Mutating an antibody Fv against holo-[acyl-carrier-protein] synthase

The target is holo-[acyl-carrier-protein] synthase from Halieaceae: MILGLGSDIVDIERIAAAVTRHPERFARRILTEHEWHAYQERDYCVNFLAKRFAAKEAVSKCFGTGLRGALQWQTIQVLNSDLGQPTVELLDDAHALLAPNAMISITLSDERRYAIAFAVYHLSAPC

The starting Fv, with heavy chain (HC) and light chain (LC) each numbered sequentially: VH: QVQLQQSGADLVRPGASVKLSCTASGFTFTDDLIHWVKQRPEQGLEWIGRIYPLSGSAKYAPKFQDKATLTADTSSNTAYLQLSSLTSEDTAVYYCGRSGFHGSWGQGTTLTVSS VL: DIVMTQSQKLMSTSVGDRVSITCKASQIIYNDVAWYQQKPGQSPKPLIYLASNRYTGVPDRFTGSGSGTDFTLTINNVQSDDLADYFCLQSYNGKLTFGAGTKLELK

Here is the predicted structure of the unmutated complex.
């Protein structure tokens, strides 16, 4: 059962401009510690940062609130599985927003100008 | 003060192997990629590869995939470039450098491979 | 691989002039360009990162501009100490590629 949906599209050049103005501070505001290490390993790839920005906006829209209250840049963590698929984890107080047996699934894509994210907040199958 | 101190000049015979070092100070060694670059006088700068010291993950340019091995020792804050099966084509100055916006490079190591 | 092209290999100038050195990427790399200075017998020295940011200690007369594929290093009020090789590099995908360099010399 789908409990919520969210999407976001981001202009990568706008993200690049923000990084140029604030080479570390902008990305530090958006990325969790684990995401920061992934960012470093990708040599600070602006597409990675743009996709994380879009992903966190999309996730926040699944709850109808945007980034507000317990849902913040630092409480939504987007990493990759061993197969390279993006995964979402809600941290700290944001974890409590998940309904029992619910999860968030996402997909990310980017093109020369834009990064997009699509998030589904849904019940997982019973074990 | 940020510093990348490289090992001294080396003279080696063809067919041998060599291990060049790059020791970091003045920054957290695990905070950045360490890139390795080859420079020959008439051929410009060539990227060899890079290592992420936190994970030990290395990536190589295709030309150097069977020539170079990158490692890092976080206990000594030192990155290493090992070059195998040396030929005269490996005679060059080798630089280590930090990633992107940090921009620090070592002083270079001159490697001479002579018959 | 991403090719970085510096079309001018040599530029002649005079002290006090304004010089612009260009670099073109073979694909969009956003702002992931750096500029370096190298004098004979020395290691490369950083000037500009992220297309337009100066490294600490770099004089204001060095400015970087451009985005996407076309990038420029501008040296205002050229000094004799600025006579060197200048090259761009890109780090967009974690693989560095370098321009062939532009040598700046006196007329």
């Amino acid at each position: 059962m789908i409990l919520g949906l969210g999407s976001d599209i981001v202009d990568i050049e706008r993200i690049a401009a923000a990084v140029t103005r604030h080479p570390e501070r902008f990305a530090r505001r958006i990325l969790t510690e684990h995401e920061w290490h992934a960012y470093q390993e990708r040599d600070y790839c602006v597409n990675f940062l743009a996709k994380r920005f879009a992903a966190k906006e999309a996730v926040s829209k699944c709850f109808g609130t945007g980034l507000r209250g317990a849902l913040q840049w630092q409480t939504i963590q987007v990493l990759n599985s061993d197969l390279g698929q993006p995964t979402v984890e809600l941290l700290d107080d944001a974890h409590a927003l998940l309904a029992p047996n619910a999860m968030i699934s996402i997909t990310l894509s980017d093109e020369r100008r834009y990064a997009i994210a699509f998030a589904v907040y849904h019940l997982s199958a019973p074990c | 003060q940020v510093q990348l101190q490289q090992s001294g000049a080396d003279l080696v015979r063809p067919g041998a192997s060599v291990k060049l070092s790059c020791t970091a100070s003045g920054f957290t060694f695990t905070d950045d990629l360490i890139h390795w670059v080859k420079q020959r006088p008439e051929q410009g700068l060539e990227w060899i590869g890079r290592i992420y010291p936190l994970s030990g993950s290395a990536k190589y340019a295709p030309k150097f995939q069977d020539k170079a091995t990158l490692t890092a020792d976080t206990s000594s804050n030192t990155a290493y470039l090992q070059l195998s099966s040396l030929t005269s084509e490996d005679t060059a100055v080798y630089y280590c450098g930090r990633s992107g916006f940090h921009g620090s490079w070592g002083q270079g190591t001159t490697l001479t491979v002579s018959s | 691989d991403i090719v970085m092209t510096q079309s001018q290999k040599l530029m002649s100038t005079s002290v006090g002039d304004r010089v612009s050195i260009t670099c073109k990427a073979s694909q969009i790399i956003y702002n992931d360009v750096a500029w370096y200075q190298q004098k004979p017998g020395q290691s490369p020295k950083p000037l500009i990162y992220l297309a337009s940011n100066r490294y600490t200690g770099v004089p204001d007369r060095f400015t970087g501009s451009g985005s996407g594929t076309d990038f420029t290093l501008t040296i205002n009020n050229v000094q004799s100490d600025d006579l060197a090789d200048y090259f761009c590099l890109q780090s967009y995908n974690g693989k560095l590629t370098f321009g062939a360099g532009t040598k700046l010399e006196l007329k």

Every structure and every effect on binding described here is a computer prediction, not a measurement.

Would you expect LC Asn31Arg to loosen the starting design's hold on the target? Yes, the predicted hold loosens greatly. In CDR-L1, Asn31 hydrogen-bonds to a target helix through Thr20 and the backbone of Ala16. With arginine, the binder cannot be placed reliably at all. A long, charged side chain probably fits poorly where a short amide sits close to the helix. Asn31 stays.

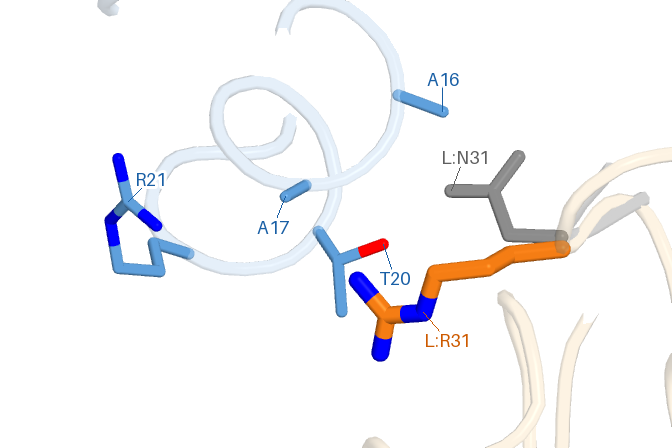
LC Asn31Arg overlaid on the earlier design's pose, with the old side chain gray, the new one orange, and target residues, including Ala16 and Thr20, blue. In every panel, a dashed line is a polar contact in that particular model; the text counts only contacts that most of the models share.

Does LC Ile28Val/Leu50Ile make this a weaker binder? Yes, it is predicted to be weaker than the starting design. Ile28 in CDR-L1 rests against target Arg112, a contact the shorter valine loses. In CDR-L2, Ile50 keeps leucine's packing on target Pro23 and adds Thr20. Either the lost reach or the changed branching could be responsible, and neither mutation is kept.

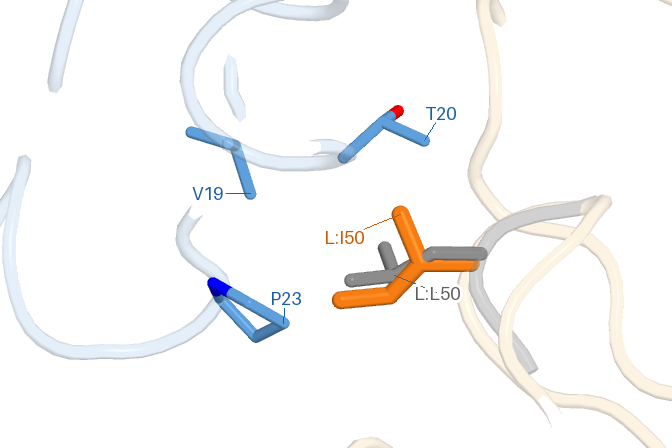
LC Leu50Ile beside target Val19, Thr20 and Pro23.

How does LC Tyr49Leu/Gly94Ser affect the bound state? The modelled complex is strongly destabilised, and no dependable pose emerges. Before the change, framework Tyr49 lies against target Pro23, while Gly94 in CDR-L3 only grazes target Asp43. Leucine gives up a flat ring suited to proline, and serine may crowd or stiffen the loop, but their effects cannot be separated. The starting design remains the best so far.

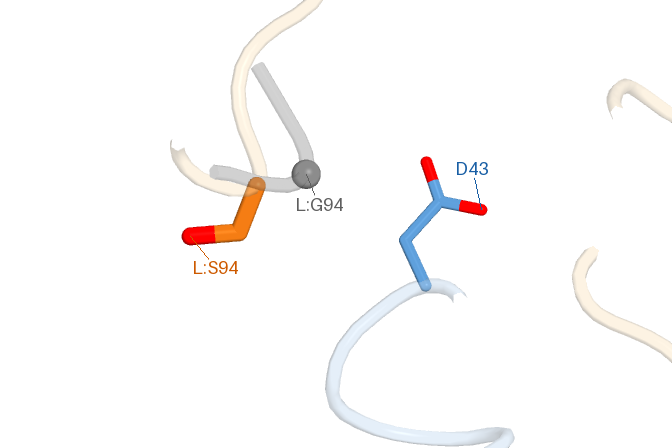
LC Gly94Ser near target Asp43, overlaid on the earlier design's pose.

Suppose we introduce HC Leu33Asn. What happens to binding? Predicted binding increases. Leu33 in CDR-H1 packs against target Glu41 and Asp43, an acidic patch to which it can offer no side-chain hydrogen bonds. Asparagine still packs on Glu41 and also bonds to Asp43 and the backbones of target Gln40 and Glu41. That polar match apparently outweighs the loss of HC Arg50's bond to the Glu41 backbone. This mutant becomes the best design so far.

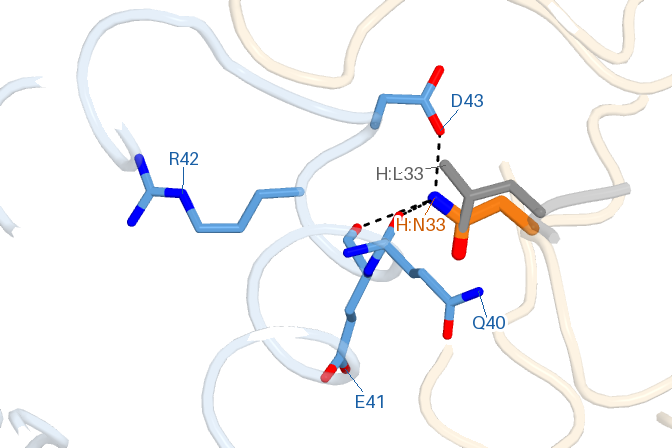
HC Leu33Asn with target Gln40, Glu41, Arg42 and Asp43.

Would HC Asp31Asn together with LC Asp32Ser compromise the binder's hold? Unlikely; the predicted hold tightens. HC residue 31 in CDR-H1 bonds to target Gln40 through its backbone both before and after. LC Asp32 in CDR-L1 merely brushes target Val46, and serine makes no lasting contact. These contacts do not explain the gain, though shedding two negative charges may help against a surface with several acidic residues. Both mutations are carried forward.

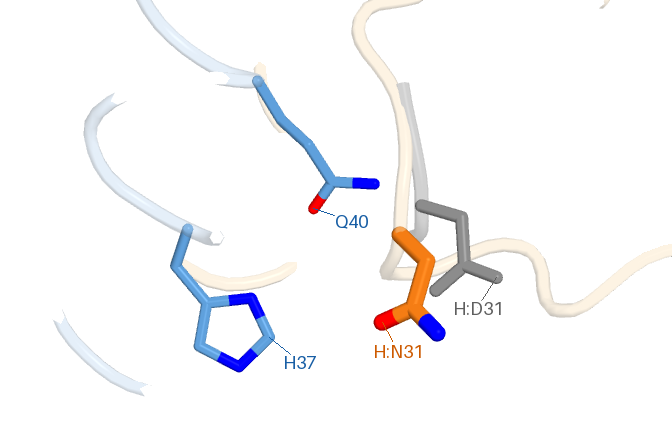
HC Asp31Asn near target His37 and Gln40.

Were the binder to carry HC Phe29Ile/Tyr52Asn, how would it fare against the best design so far? Better, by prediction. Position 29 in CDR-H1 stays off the target either way. Tyr52 in CDR-H2 packs on target His37, Gln40 and Glu41 and hydrogen-bonds to the first two. The smaller asparagine leaves His37, packs on Gln40 and bonds to both Gln40 and Glu41.

The neighbours adjust too. HC Thr30 takes over the backbone bond to Gln40 from HC Asn31, HC Asn33 trades its Glu41 contacts for another bond to Gln40, and HC Arg50 regains the Glu41 backbone. A compact amide may let this network settle more comfortably, although Ile29 could contribute by reshaping its loop. Both mutations join the best design so far.

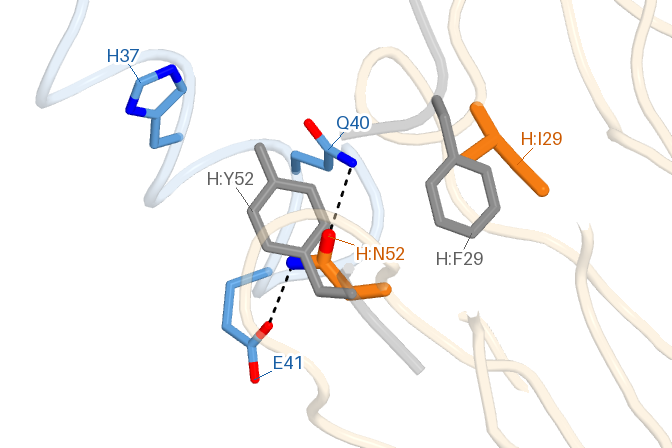
HC Phe29Ile/Tyr52Asn with target His37, Gln40 and Glu41.

Would you expect LC Tyr30Val to loosen the hold? No, the predicted hold is about the same. Tyr30 in CDR-L1 covers target Ile12, Glu13 and Val46 and bonds to the backbone of target Arg112. Valine keeps only Val46, while LC Asn31 loses target Ala16 and LC Tyr92 loses target Cys45. The contacts do not explain why so much can go at so little cost. With no gain, Tyr30 stays.

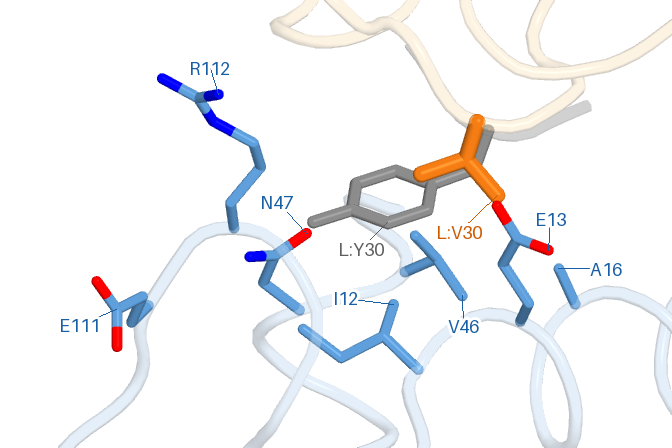
LC Tyr30Val among target Ile12, Glu13, Ala16, Val46 and Arg112.

Is the binder any weaker with HC Leu54Gly? Yes, its computed binding is weaker. Leu54 in CDR-H2 leans on the helical target residue His37, and glycine has no side chain to do so. New packing between HC Asn52 and target Glu41 does not compensate. The leucine probably supplies useful nonpolar cover, and glycine may also make the loop floppier. Leu54 is retained.

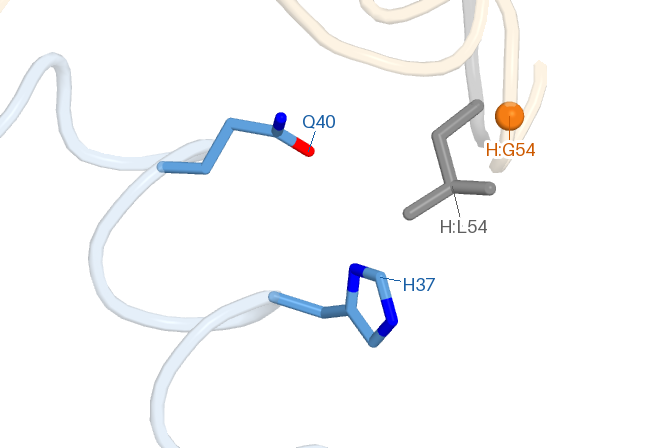
HC Leu54Gly near target His37 and Gln40.

How would you characterise the impact of LC Tyr30Phe on the bound state? Its predicted stability is essentially unaltered. The ring still covers target Ile12, Glu13 and Val46 and now reaches target Arg113, but tyrosine's bond to the Arg112 backbone disappears, as does LC Ile28's packing on Arg112. Taken with the valine mutant, this suggests that neither the hydroxyl nor the ring is essential. The mutation is not adopted.

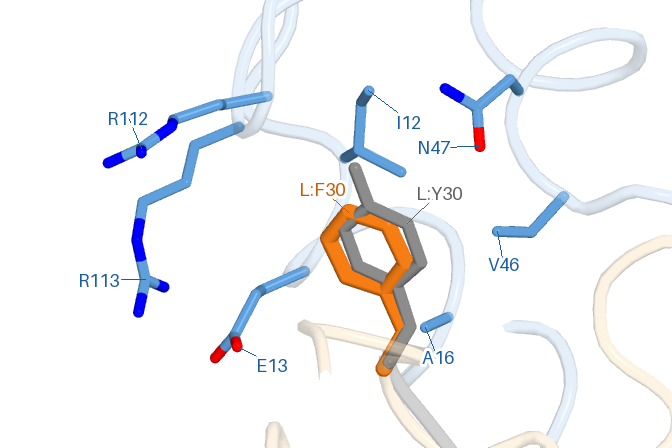
LC Tyr30Phe among target Ile12, Glu13, Val46, Arg112 and Arg113.

What happens to binding if we introduce HC Asn52His/Phe101Tyr? It is predicted to decrease. His52 bonds to target Gln40 but only packs on Glu41, where asparagine bonded to both. In CDR-H3, Tyr101 keeps phenylalanine's packing on target Pro23 and Glu24, adds Trp36 and Tyr44, and bonds to target Tyr39.

Nearby, HC Asn31, Asn33 and His35 gain hydrogen bonds, but HC Thr30 and Asn33 each lose one to Gln40, and HC Arg50 loses its salt bridge to target Asp43. Disturbing this network may cost more than the new contacts repay, though neither mutation can be blamed alone. Both are set aside.

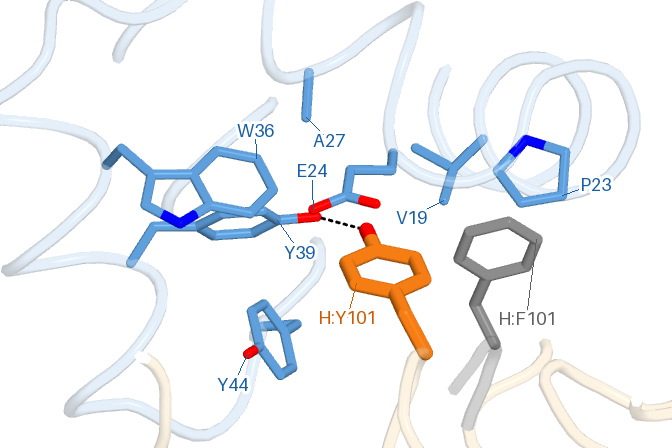
HC Phe101Tyr with target Pro23, Glu24, Trp36, Tyr39 and Tyr44.

Is HC Lys59Val likely to compromise the hold? No, the modelled hold stays about the same. Lys59 in CDR-H2 forms a salt bridge with target Asp43, whereas valine makes no stable contact. HC Arg50, already paired with Asp43, now packs against it too, so the second positive charge may be redundant. The best design so far keeps Lys59.

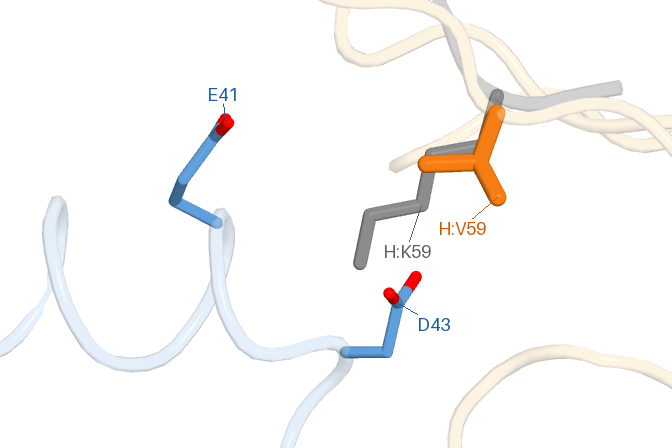
HC Lys59Val near target Glu41 and Asp43.

With HC Asn33Ser/His102Asn, how would the binder compare with the best design so far? It is predicted to do worse. Asn33 hydrogen-bonds to target Gln40 and Asp43, which the shorter serine scarcely reaches. In CDR-H3, replacing His102 removes a bond to target Glu24. LC Tyr30 gains packing on target Arg112, apparently too little in return. Both replacements are polar but seem to lack the reach, and either could cause the decline. Neither is kept.

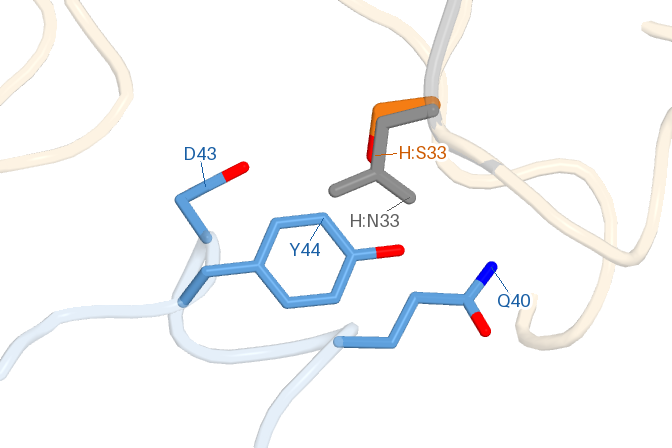
HC Asn33Ser with target Gln40, Asp43 and Tyr44.

Should we expect LC Tyr92His to loosen the hold? No, the computed hold hardly changes. Tyr92 in CDR-L3 packs on target Cys45 and Asn47 and bonds to Asn47, while histidine only skims them. These contacts seem to contribute little, but removing them gains nothing, so Tyr92 stays.

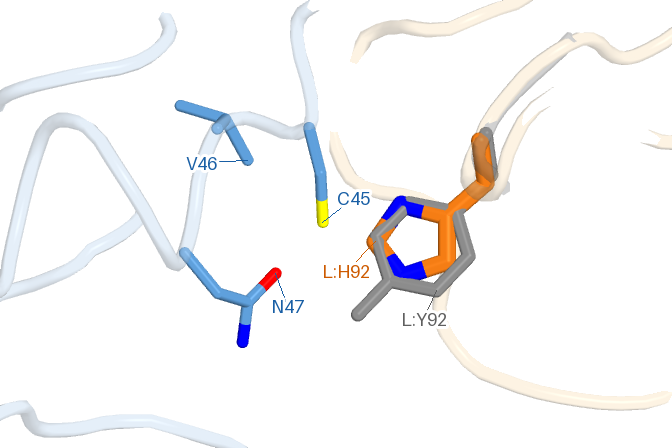
LC Tyr92His beside target Cys45, Val46 and Asn47.

Does LC Tyr49Phe give a weaker binder? Not weaker, just about equivalent in the prediction. Both rings pack on target Pro23, so the hydroxyl appears dispensable. The earlier leucine mutant is consistent with a need for the ring, but cannot establish it because it also carried LC Gly94Ser. Tyr49 is retained.

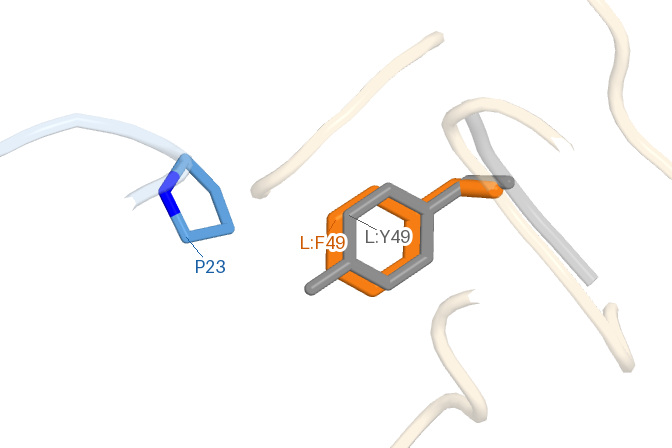
LC Tyr49Phe beside target Pro23.

What does HC Thr30Ile do to the bound state? It is predicted to destabilise it. Thr30 in CDR-H1 bonds to target Gln40 through its backbone. Isoleucine loses that contact, and HC His102 also loses its bond to target Glu24. Since isoleucine has the same backbone groups, the effect is probably indirect, perhaps a shift in the loop. Thr30 stays.

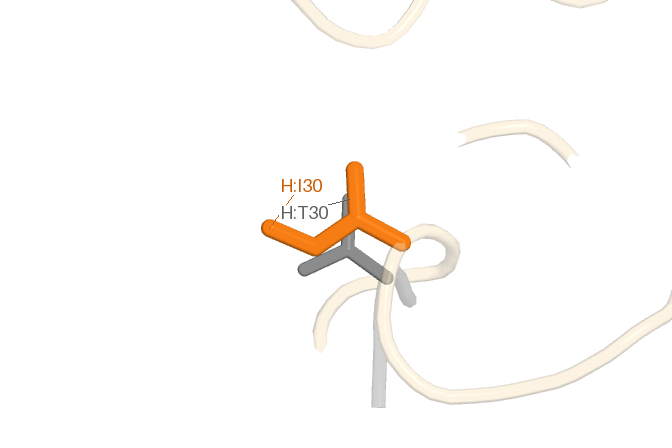
HC Thr30Ile, with no target residue near enough to be shown.

The best design overall carries HC Phe29Ile/Asp31Asn/Leu33Asn/Tyr52Asn and LC Asp32Ser. It is predicted to bind far better than the starting design, with a confidently modelled interface.

Its sequence is: VH: QVQLQQSGADLVRPGASVKLSCTASGFTITNDNIHWVKQRPEQGLEWIGRINPLSGSAKYAPKFQDKATLTADTSSNTAYLQLSSLTSEDTAVYYCGRSGFHGSWGQGTTLTVSS VL: DIVMTQSQKLMSTSVGDRVSITCKASQIIYNSVAWYQQKPGQSPKPLIYLASNRYTGVPDRFTGSGSGTDFTLTINNVQSDDLADYFCLQSYNGKLTFGAGTKLELK

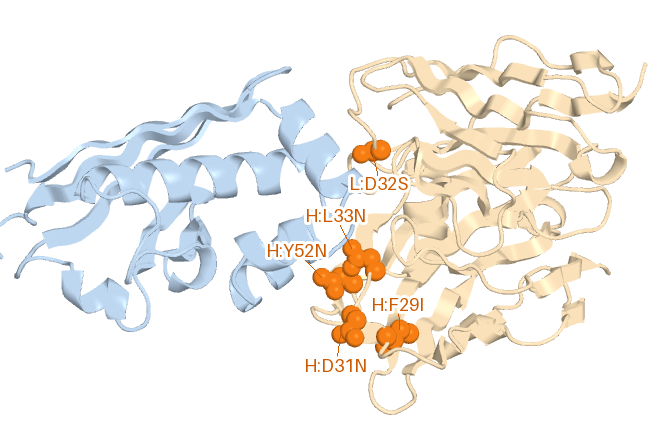
The final complex, with the target pale blue, the binder pale orange and the side chains that differ from the start as orange spheres.

What does this target want from a binder? Around target Gln40, Glu41 and Asp43, the predictions favour a polar network: asparagine at HC 33, threonine at HC 30 and, on the evidence of paired mutations, asparagine at HC 52, with HC Arg50 supplying a positive charge. They also favour leucine at HC 54 against target His37 and a short amide at LC 31 against target Ala16 and Thr20. Less certainly, they support a ring at LC 49 on target Pro23, histidine at HC 102 for target Glu24, and neutral residues at HC 31 and LC 32.

LC 30, LC 92 and HC 59 tolerate the replacements tried despite losing contacts. The predictions argue most strongly against arginine at LC 31 and the LC Tyr49Leu/Gly94Ser pair, and also against glycine at HC 54, isoleucine at HC 30 and the LC Ile28Val/Leu50Ile, HC Asn52His/Phe101Tyr and HC Asn33Ser/His102Asn pairs. Here they favour well-placed hydrogen bonds on the acidic patch over simply adding contacts.